Target, FCD domain-containing protein from Roseibium: MSIQLQDLIEVMEILAALEGLAASILARLENKADVLAELECASTAALLAREQTDLNGWIDQDDCFHRIIAKHSNARLEREIGLNLDQIHRAIRVLTRMNGAPVEADADHRALIDAISCGNENAASEIAQAHRLNALQALKSVFERSGVSQL
Starting binder, a minibinder of 91 residues: MSAAEARAALERQAADVLEKLIEKIEKSGYDQDLLNRLAELLDGFIRIVPDEEVRRAGAEALRRYLETGDAEEFLRRTREALALFARRAAQ

Predicted structure:
């Protein structure tokens, strides 16, 4: 079943809250070595994809980045974030292909990694939420310009 | 492919892309947008590379560039870090 713009808005707002909580949990971890290594690899792979003009690669690595955050938070959050991502995954890919990879997204990934690394729970949560909500505004604008009522 | 093999492949890919970006910068007459992209990608590279000497060399290249704005030195030091990476990866 396709989704309407309102569905995209609601799911992405839910994701912002859940990913904010997941990011704060990651910042709280005593041993961050594994999660940071995974996030750094996804972040660098996204930068490489952008430099090579590989939009699909960038989309894949951005998705991977968010799923790593969910994976290392806790099993319940991983399940809830995954269910919400699965509902909008196709729409996000279509809209991102129409919009291009947002220029500021890579910097947001960097800022989030740094906040998690230094144990700043509030900054990690705020950065993760703002990142998702900024993505929502960009994709909402693309959706509205596209002329379709659902995806 | 194992996780270790995938990571090593990513490191080599990043080094190759950095080299190509350096060439683009030289051909463009040191375009500022390309220099910004080099700094960002180099930062990502040194965060995933396990070799401490390569990380230190790349970090120094970034630090010097932020302090001096010397683009020619930035490219030279970045190439030096990549050469060190290549030597260590060949073991």
């Amino acid at each position: 079943m396709s989704i309407q713009l309102q569905d995209l808005i609601e799911v992405m707002e839910i994701l912002a809250a859940l990913e904010g909580l997941a990011a704060s949990i990651l910042a709280r971890l005593e041993n961050k070595a594994d999660v940071l290594a995974e996030l750094e690899c996804a972040s660098t792979a996204a930068l490489l994809a952008r430099e090579q003009t590989d939009l699909n690669g960038w989309i894949d690595q951005d998705d991977c980045f968010h799923r790593i955050i969910a994976k290392h938070s806790n099993a319940r959050l991983e399940r809830e974030i995954g269910l919400n991502l699965d509902q909008i995954h196709r729409a996000i890919r279509v809209l991102t292909r129409m919009n291009g990879a947002p220029v500021e997204a890579d910097a947001d990934h960097r800022a989030l990694i740094d906040a998690i690394s230094c144990g700043n729970e509030n900054a990690a949560s705020e950065i993760a939420q703002a990142h998702r909500l900024n993505a929502l505004q960009a994709l909402k604008s693309v959706f509205e310009r596209s002329g379709v009522s659902q995806l | 492919m194992s996780a270790a093999e995938a990571r090593a492949a990513l490191e080599r890919q990043a080094a190759d892309v950095l080299e190509k970006l350096i060439e683009k910068i030289e051909k463009s007459g040191y375009d500022q947008d390309l220099l910004n992209r080099l700094a960002e990608l180099l930062d990502g590279f040194i965060r995933i590379v396990p070799d401490e000497e390569v990380r230190r060399a790349g970090a120094e290249a970034l630090r010097r560039y932020l302090e001096t704005g010397d683009a020619e030195e930035f490219l030279r030091r970045t190439r030096e870090a990549l050469a060190l990476f290549a030597r260590r990866a060949a073991q």

The complexes and binding effects described here were all computed, and only experiments could confirm them. FCD domains are best known as the ligand-sensing part of many bacterial transcription regulators. The site lies on the target's helices. Its middle is mostly small or greasy: C41, T44, A45, L47 and L48. Charged residues surround that strip, with E40, D106, R110 and D114 toward one end and E51 and the polar Q52 toward the other.

The starting binder covered this surface with two helices. On helix 1, R7 and L10 lay against the target's C41, A14 and V17 against L48, and Q13 hydrogen-bonded to Q52, while K24 formed a salt bridge with E51. On helix 2, L41 and I48 covered greasy surface, the backbone of G44 hydrogen-bonded to T44, and R47 formed salt bridges with E40 and D114. This was the first reference; each design below was compared with the best one so far.

The first design carried two swaps, L10R on helix 1 and G44E on helix 2. Together they were predicted to be strongly deleterious, so the reference stayed. In it, the binder's L10 sat on the target's C41 and A45, and G44 made its backbone hydrogen bond to T44. The model gave no trustworthy placement for the new side chains. A likely problem is that both swaps put large, charged groups where the binder had been greasy or bare, but the pair can't be separated.

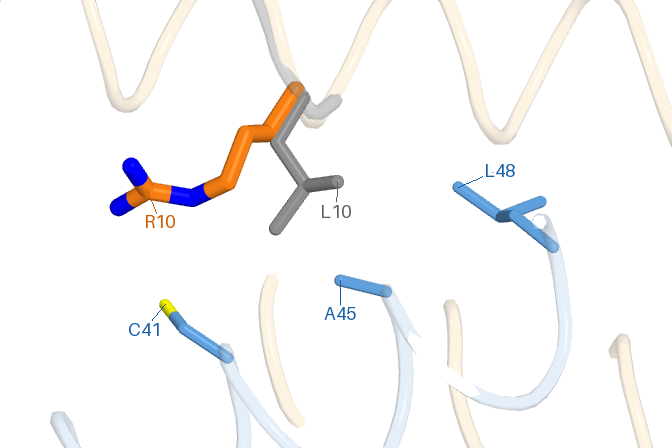
L10R, with the old side chain in gray, the new one in orange and the target's C41, A45 and L48 in blue, laid onto the earlier design's pose. Dashes in these pictures mark polar contacts in a single prediction; some don't hold up in repeat predictions, and the text doesn't count them.

The next design paired G44N with I48Y, both on helix 2. Predicted affinity was far lower, and the reference was kept. The binder's I48 had rested on the target's E40, C41 and T44, beside the spot where G44 met T44. The variant's pose was too uncertain to read. Both new side chains are bulkier than the old ones, so crowding is a plausible cause, though neither swap was tested alone here.

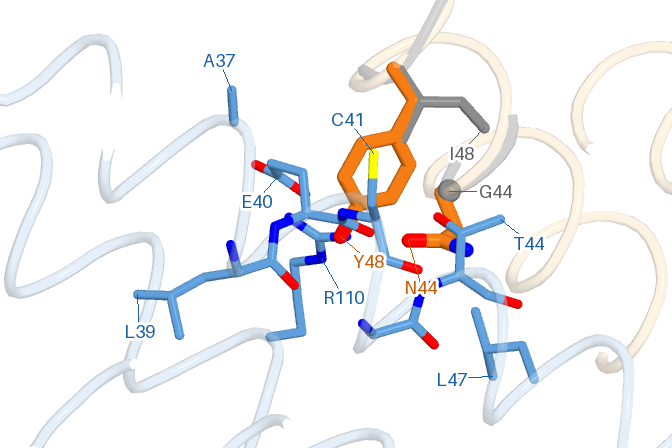
I48Y and G44N laid onto the earlier design's pose, near the target's E40, C41, T44 and L47.

L10I then changed helix 1 alone. Computed binding went down, clearly but less drastically than before, and the reference held. Where L10 had sat firmly on the target's C41 and A45, I10 made only light contact with C41, T44, A45 and L48. Isoleucine is as greasy as leucine but branches closer to the backbone, so the loss was probably one of shape and not of polarity.

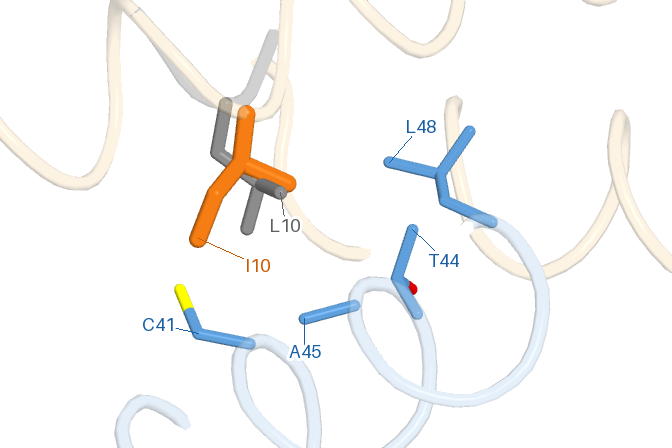
L10I beside the target's C41, T44, A45 and L48.

Another design joined A14F on helix 1 to R47Q on helix 2. The pair was predicted to be strongly deleterious and was dropped. In the reference, the small A14 lay against the target's L48, and R47 bridged to E40 and D114. No dependable pose came back. Phenylalanine is much larger than alanine, and glutamine has no charge to offer the two acids; either change could have hurt.

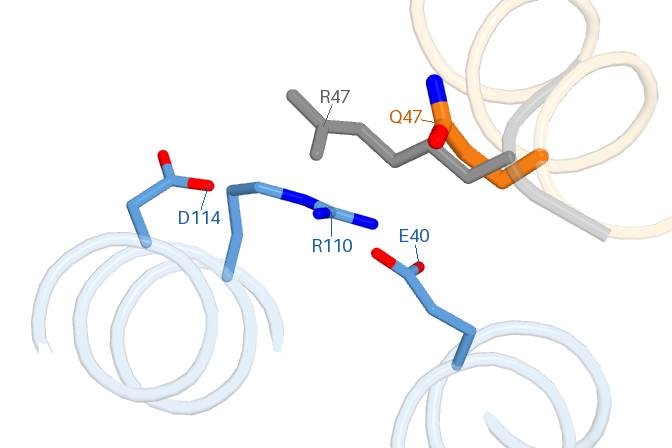
R47Q near the target's E40, R110 and D114.

R47Q came back with a different partner, R7L on helix 1. Computed binding again fell a long way, leaving the reference in place. The binder's R7 had lain against the target's C41, while R47 held its acidic partners. The modelled pose was again unreliable, so the contacts can't explain the drop. Losing the charge at position 47 may have contributed, but R7L can't be cleared.

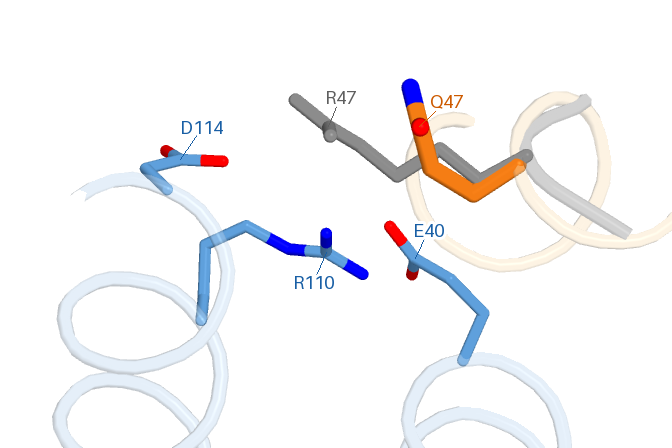
R47Q laid onto the earlier design's pose, with the target's E40, R110 and D114.

The following design kept R47Q and put glutamine at position 7 as well, as R7Q. It too had far lower predicted affinity, and the reference didn't change. This time the contacts could be read. Q47 still touched the target's E40, but the salt bridges to E40 and D114 were gone. Q7 only grazed C41, and the binder's L41 lost its contact with L47. An uncharged side chain can't replace arginine's charge pairing, which probably accounts for part of the loss.

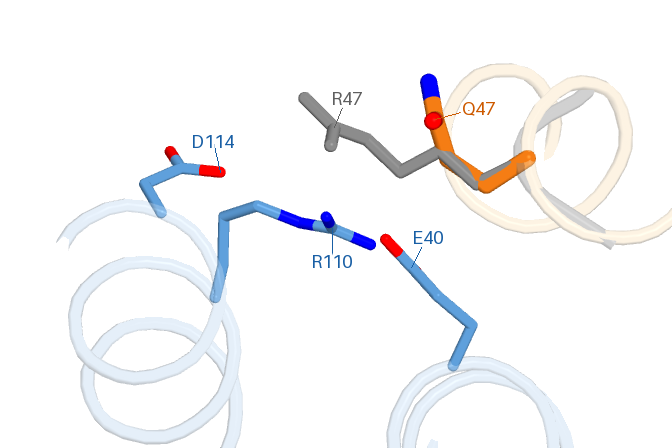
R47Q beside the target's E40, R110 and D114.

Next came R7E on helix 1 with F45L on helix 2. Together they were predicted to be strongly deleterious, and the reference stayed. R7 had lain on the target's C41, and F45 had only grazed T44; neither replacement kept a steady contact. The whole binder also moved in the model, and its E40 came away from the target's L47. The charge reversal at position 7 is the more drastic change, but the design doesn't isolate it.

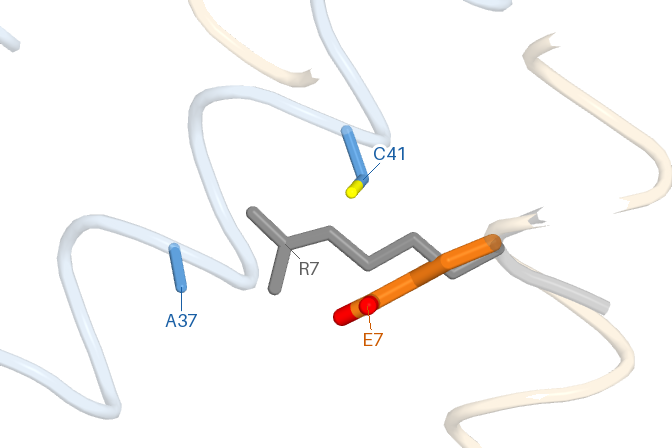
R7E near the target's A37 and C41.

V49S changed a residue in the loop after helix 2. It was predicted to be beneficial, and S49 was carried into a new reference. Neither valine nor serine steadily touched the target, and the binder's K24 even lost its salt bridge with the target's E51. The contacts therefore don't explain the gain. Serine is the more polar of the two, which may suit an exposed loop, but that is only a guess.

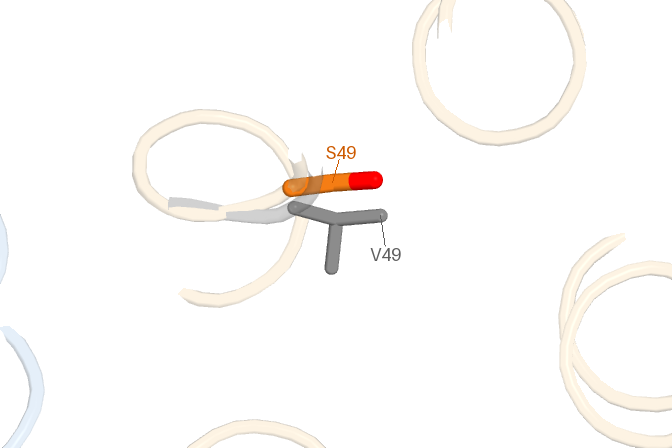
V49S in the binder's loop, with no target residue close enough to be drawn.

Two helix 2 swaps followed on that reference, L41A and R47D. Predicted affinity dropped sharply, so they were set aside. The binder's L41 had covered the target's L47 and L48, and R47 had paired with E40 and D114. The new pose couldn't be trusted. Alanine offers much less greasy surface than leucine, and aspartate would bring negative charge toward acids. Both are reasonable suspects, and they were tested only together.

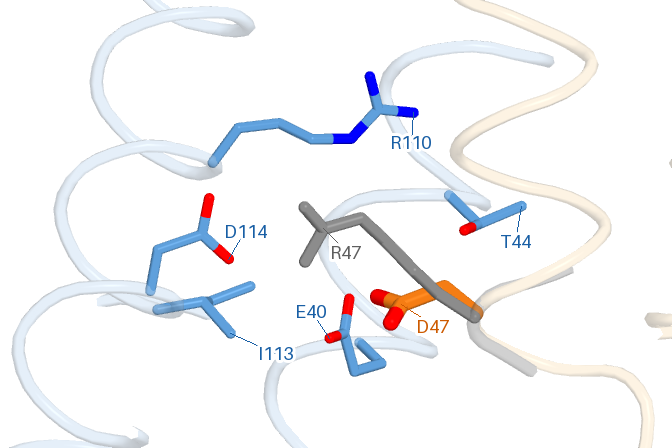
R47D laid onto the earlier design's pose, near the target's E40, R110 and D114.

R7V and K24G, both on helix 1, made up the next design. Computed binding went far down, and the reference was retained. The binder's K24 had no steady target contact by then, and G24 had none either. V7 just brushed the target's C41, where R7 had rested on it more fully. The binder also shifted, and its E40 lost L47. The shorter side chain at position 7 may have given up useful reach, but glycine can also loosen a helix, so the cause remains open.

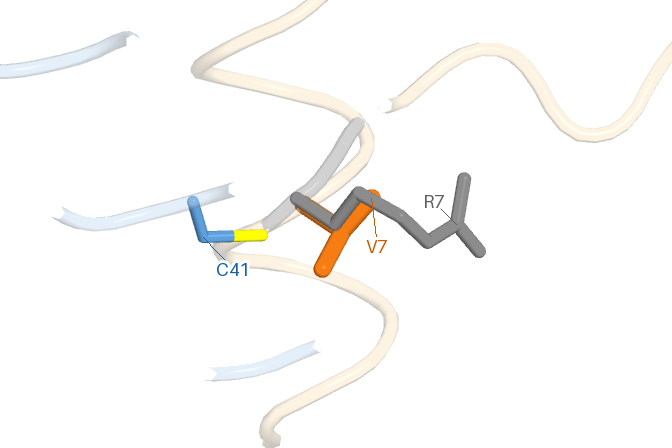
R7V beside the target's C41.

G44D tested helix 2's glycine position by itself. It was predicted to be strongly deleterious, and the reference survived. The result is instructive because D44 gained contacts: it lay against the target's T44 and formed a salt bridge with R110. However, the backbone hydrogen bond to T44 was no longer seen, the binder's E40 left L47, and R47 lost its salt bridge with the target's E40. The added side chain probably disturbed a close fit that one new charge pair couldn't repay.

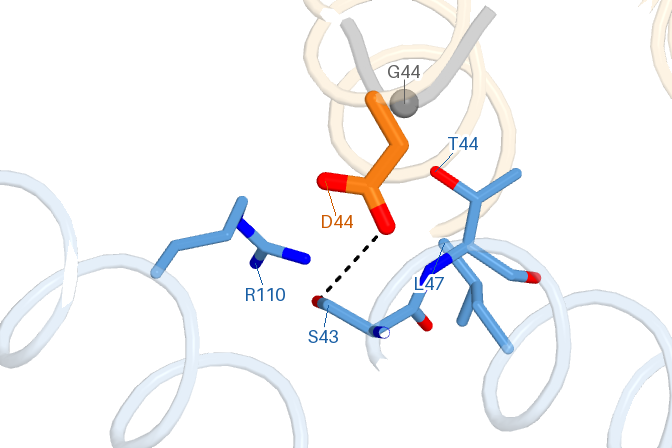
G44D near the target's S43, T44, L47 and R110.

A14Q on helix 1 was then combined with R47H on helix 2. The outcome was again a large predicted loss, with no change of reference. A14 had fitted against the target's L48, and R47 had bridged to E40 and D114. The model reached no firm pose for the variant. Glutamine is bigger and more polar than alanine, while histidine is shorter than arginine and less reliably charged, so either may have weakened the fit.

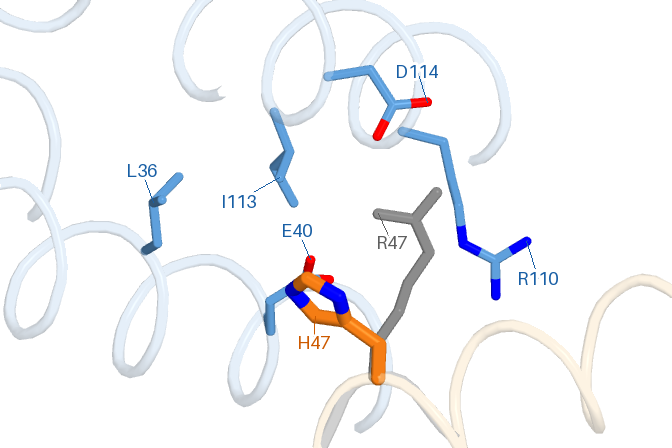
R47H laid onto the earlier design's pose, with the target's E40, R110, I113 and D114.

L21E, a lone swap on helix 1, came next. Predicted affinity was lower, though not drastically, and the reference stayed as it was. L21 had only skimmed the target's E51; E21 placed a second negative charge beside it. The binder's K24 regained a salt bridge with E51 and R37 moved against it, but L41 lost contact with L48. Repulsion between the two glutamates is the likeliest reason for the decline.

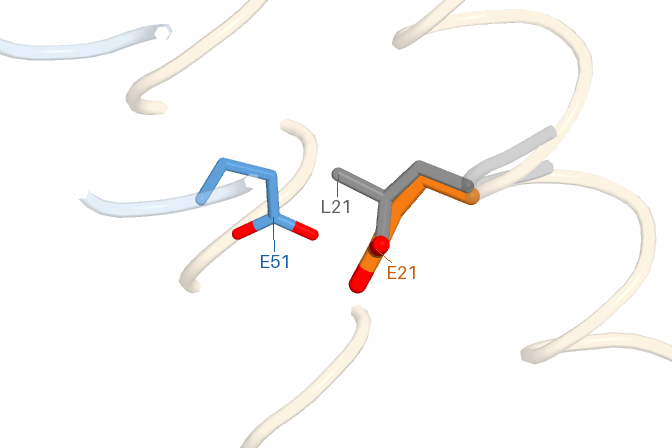
L21E facing the target's E51.

A14W put the largest natural side chain at helix 1's small alanine, with nothing else altered. It was predicted to be strongly deleterious, and the reference remained. The model no longer gave a convincing pose where A14 had met the target's L48. With no partner swap to share the blame, the likely reason is size: tryptophan probably needs more room than this part of the interface offers.

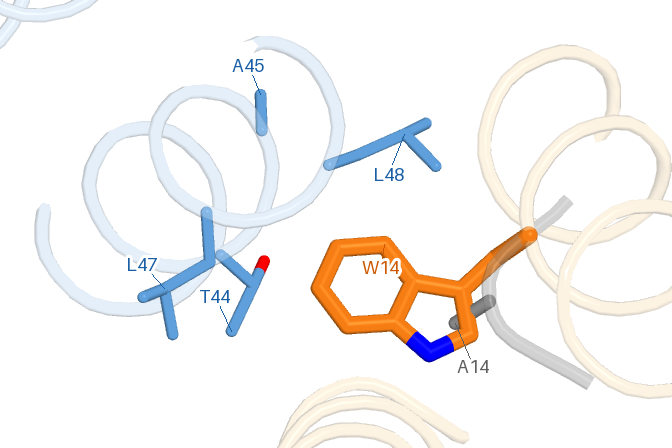
A14W near the target's T44, A45, L47 and L48.

Two swaps away from the interface followed: P50T in the loop and E52P at helix 3. Together they were predicted to be neutral, so the reference wasn't replaced. None of the old or new side chains steadily touched the target, which fits the flat result. Still, two small opposing effects could have cancelled out.

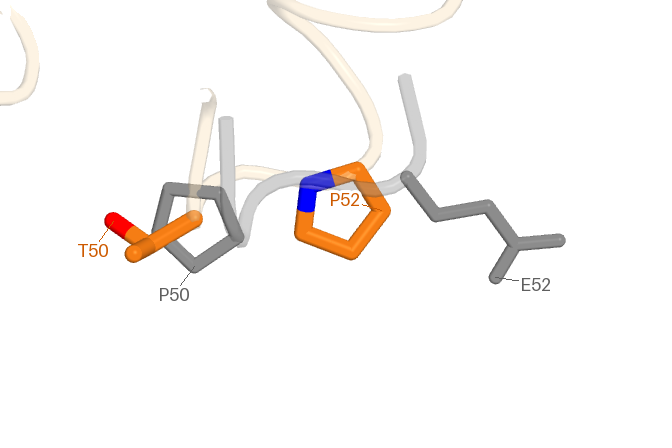
P50T and E52P, with no target residue close enough to be drawn.

L21R on helix 1 was joined by F74L on helix 4. Computed binding went up, and both swaps entered the reference. R21 formed a salt bridge with the target's E51, which L21 had merely skimmed. Position 74 had no steady target contact before or after. The binder's L41 lost L48, so the gain came despite a small loss of greasy contact. Opposite charges at position 21 offer the clearest explanation, although F74L may have helped the fold.

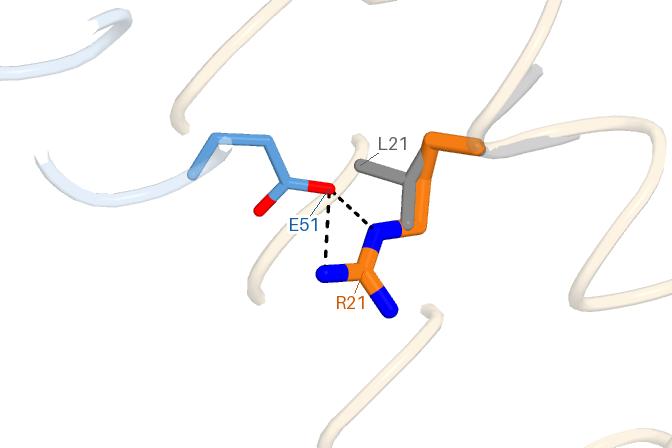
L21R beside the target's E51.

On that reference, Q13R on helix 1 was tried with P50T in the loop. The pair was predicted to be beneficial and became the new reference. R13 kept what Q13 had: contact with the target's L48 and a hydrogen bond to Q52. Neither residue at position 50 steadily touched the target. The listed contacts therefore don't show where the gain came from, and the two swaps weren't separated.

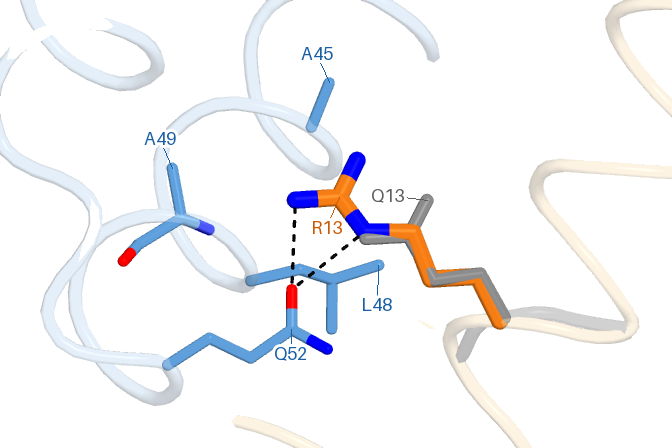
Q13R near the target's A45, L48, A49 and Q52.

That design was the best overall, with predicted affinity far higher than the starting binder's. It carried Q13R, L21R, V49S, P50T and F74L.

Final binder: MSAAEARAALERRAADVLEKRIEKIEKSGYDQDLLNRLAELLDGFIRISTDEEVRRAGAEALRRYLETGDAEELLRRTREALALFARRAAQ

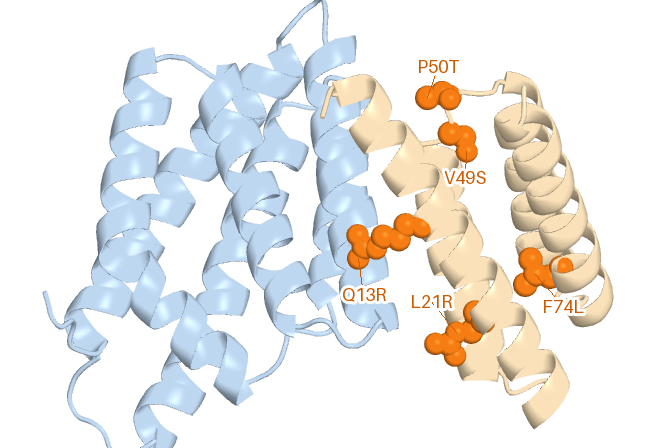
The whole final complex, with the target in pale blue, the binder in pale orange and the side chains that differ from the start as orange spheres.

For this target, the predictions favor a binder that keeps a closely fitted greasy center and places positive charge opposite the acids. At the center, position 10 favors leucine: isoleucine alone was worse, and arginine failed in a pair. Position 14 favors a small alanine, since tryptophan alone was strongly unfavorable and larger residues fared no better in pairs. Glycine suits position 44, where aspartate gained a salt bridge and still lost badly. L41 and I48 supply greasy contact and look worth keeping, though each was changed only alongside another swap.

At the charged edges, R47 pairs with the target's E40 and D114. Every design that replaced it fell far behind, but always with a second swap present. The same caution applies to R7, which lies on C41. Position 21 faces E51 and favors arginine over glutamate, with some doubt about how much F74L added. Arginine at position 13 is compatible with L48 and Q52, but its own share of the gain is unknown.

What to avoid is bulk at positions 14 and 44, and negative charge facing E51. Residues that never touch the target still matter: V49S was predicted to help without any contact to explain it, so such positions are worth testing, with modest claims about why they work.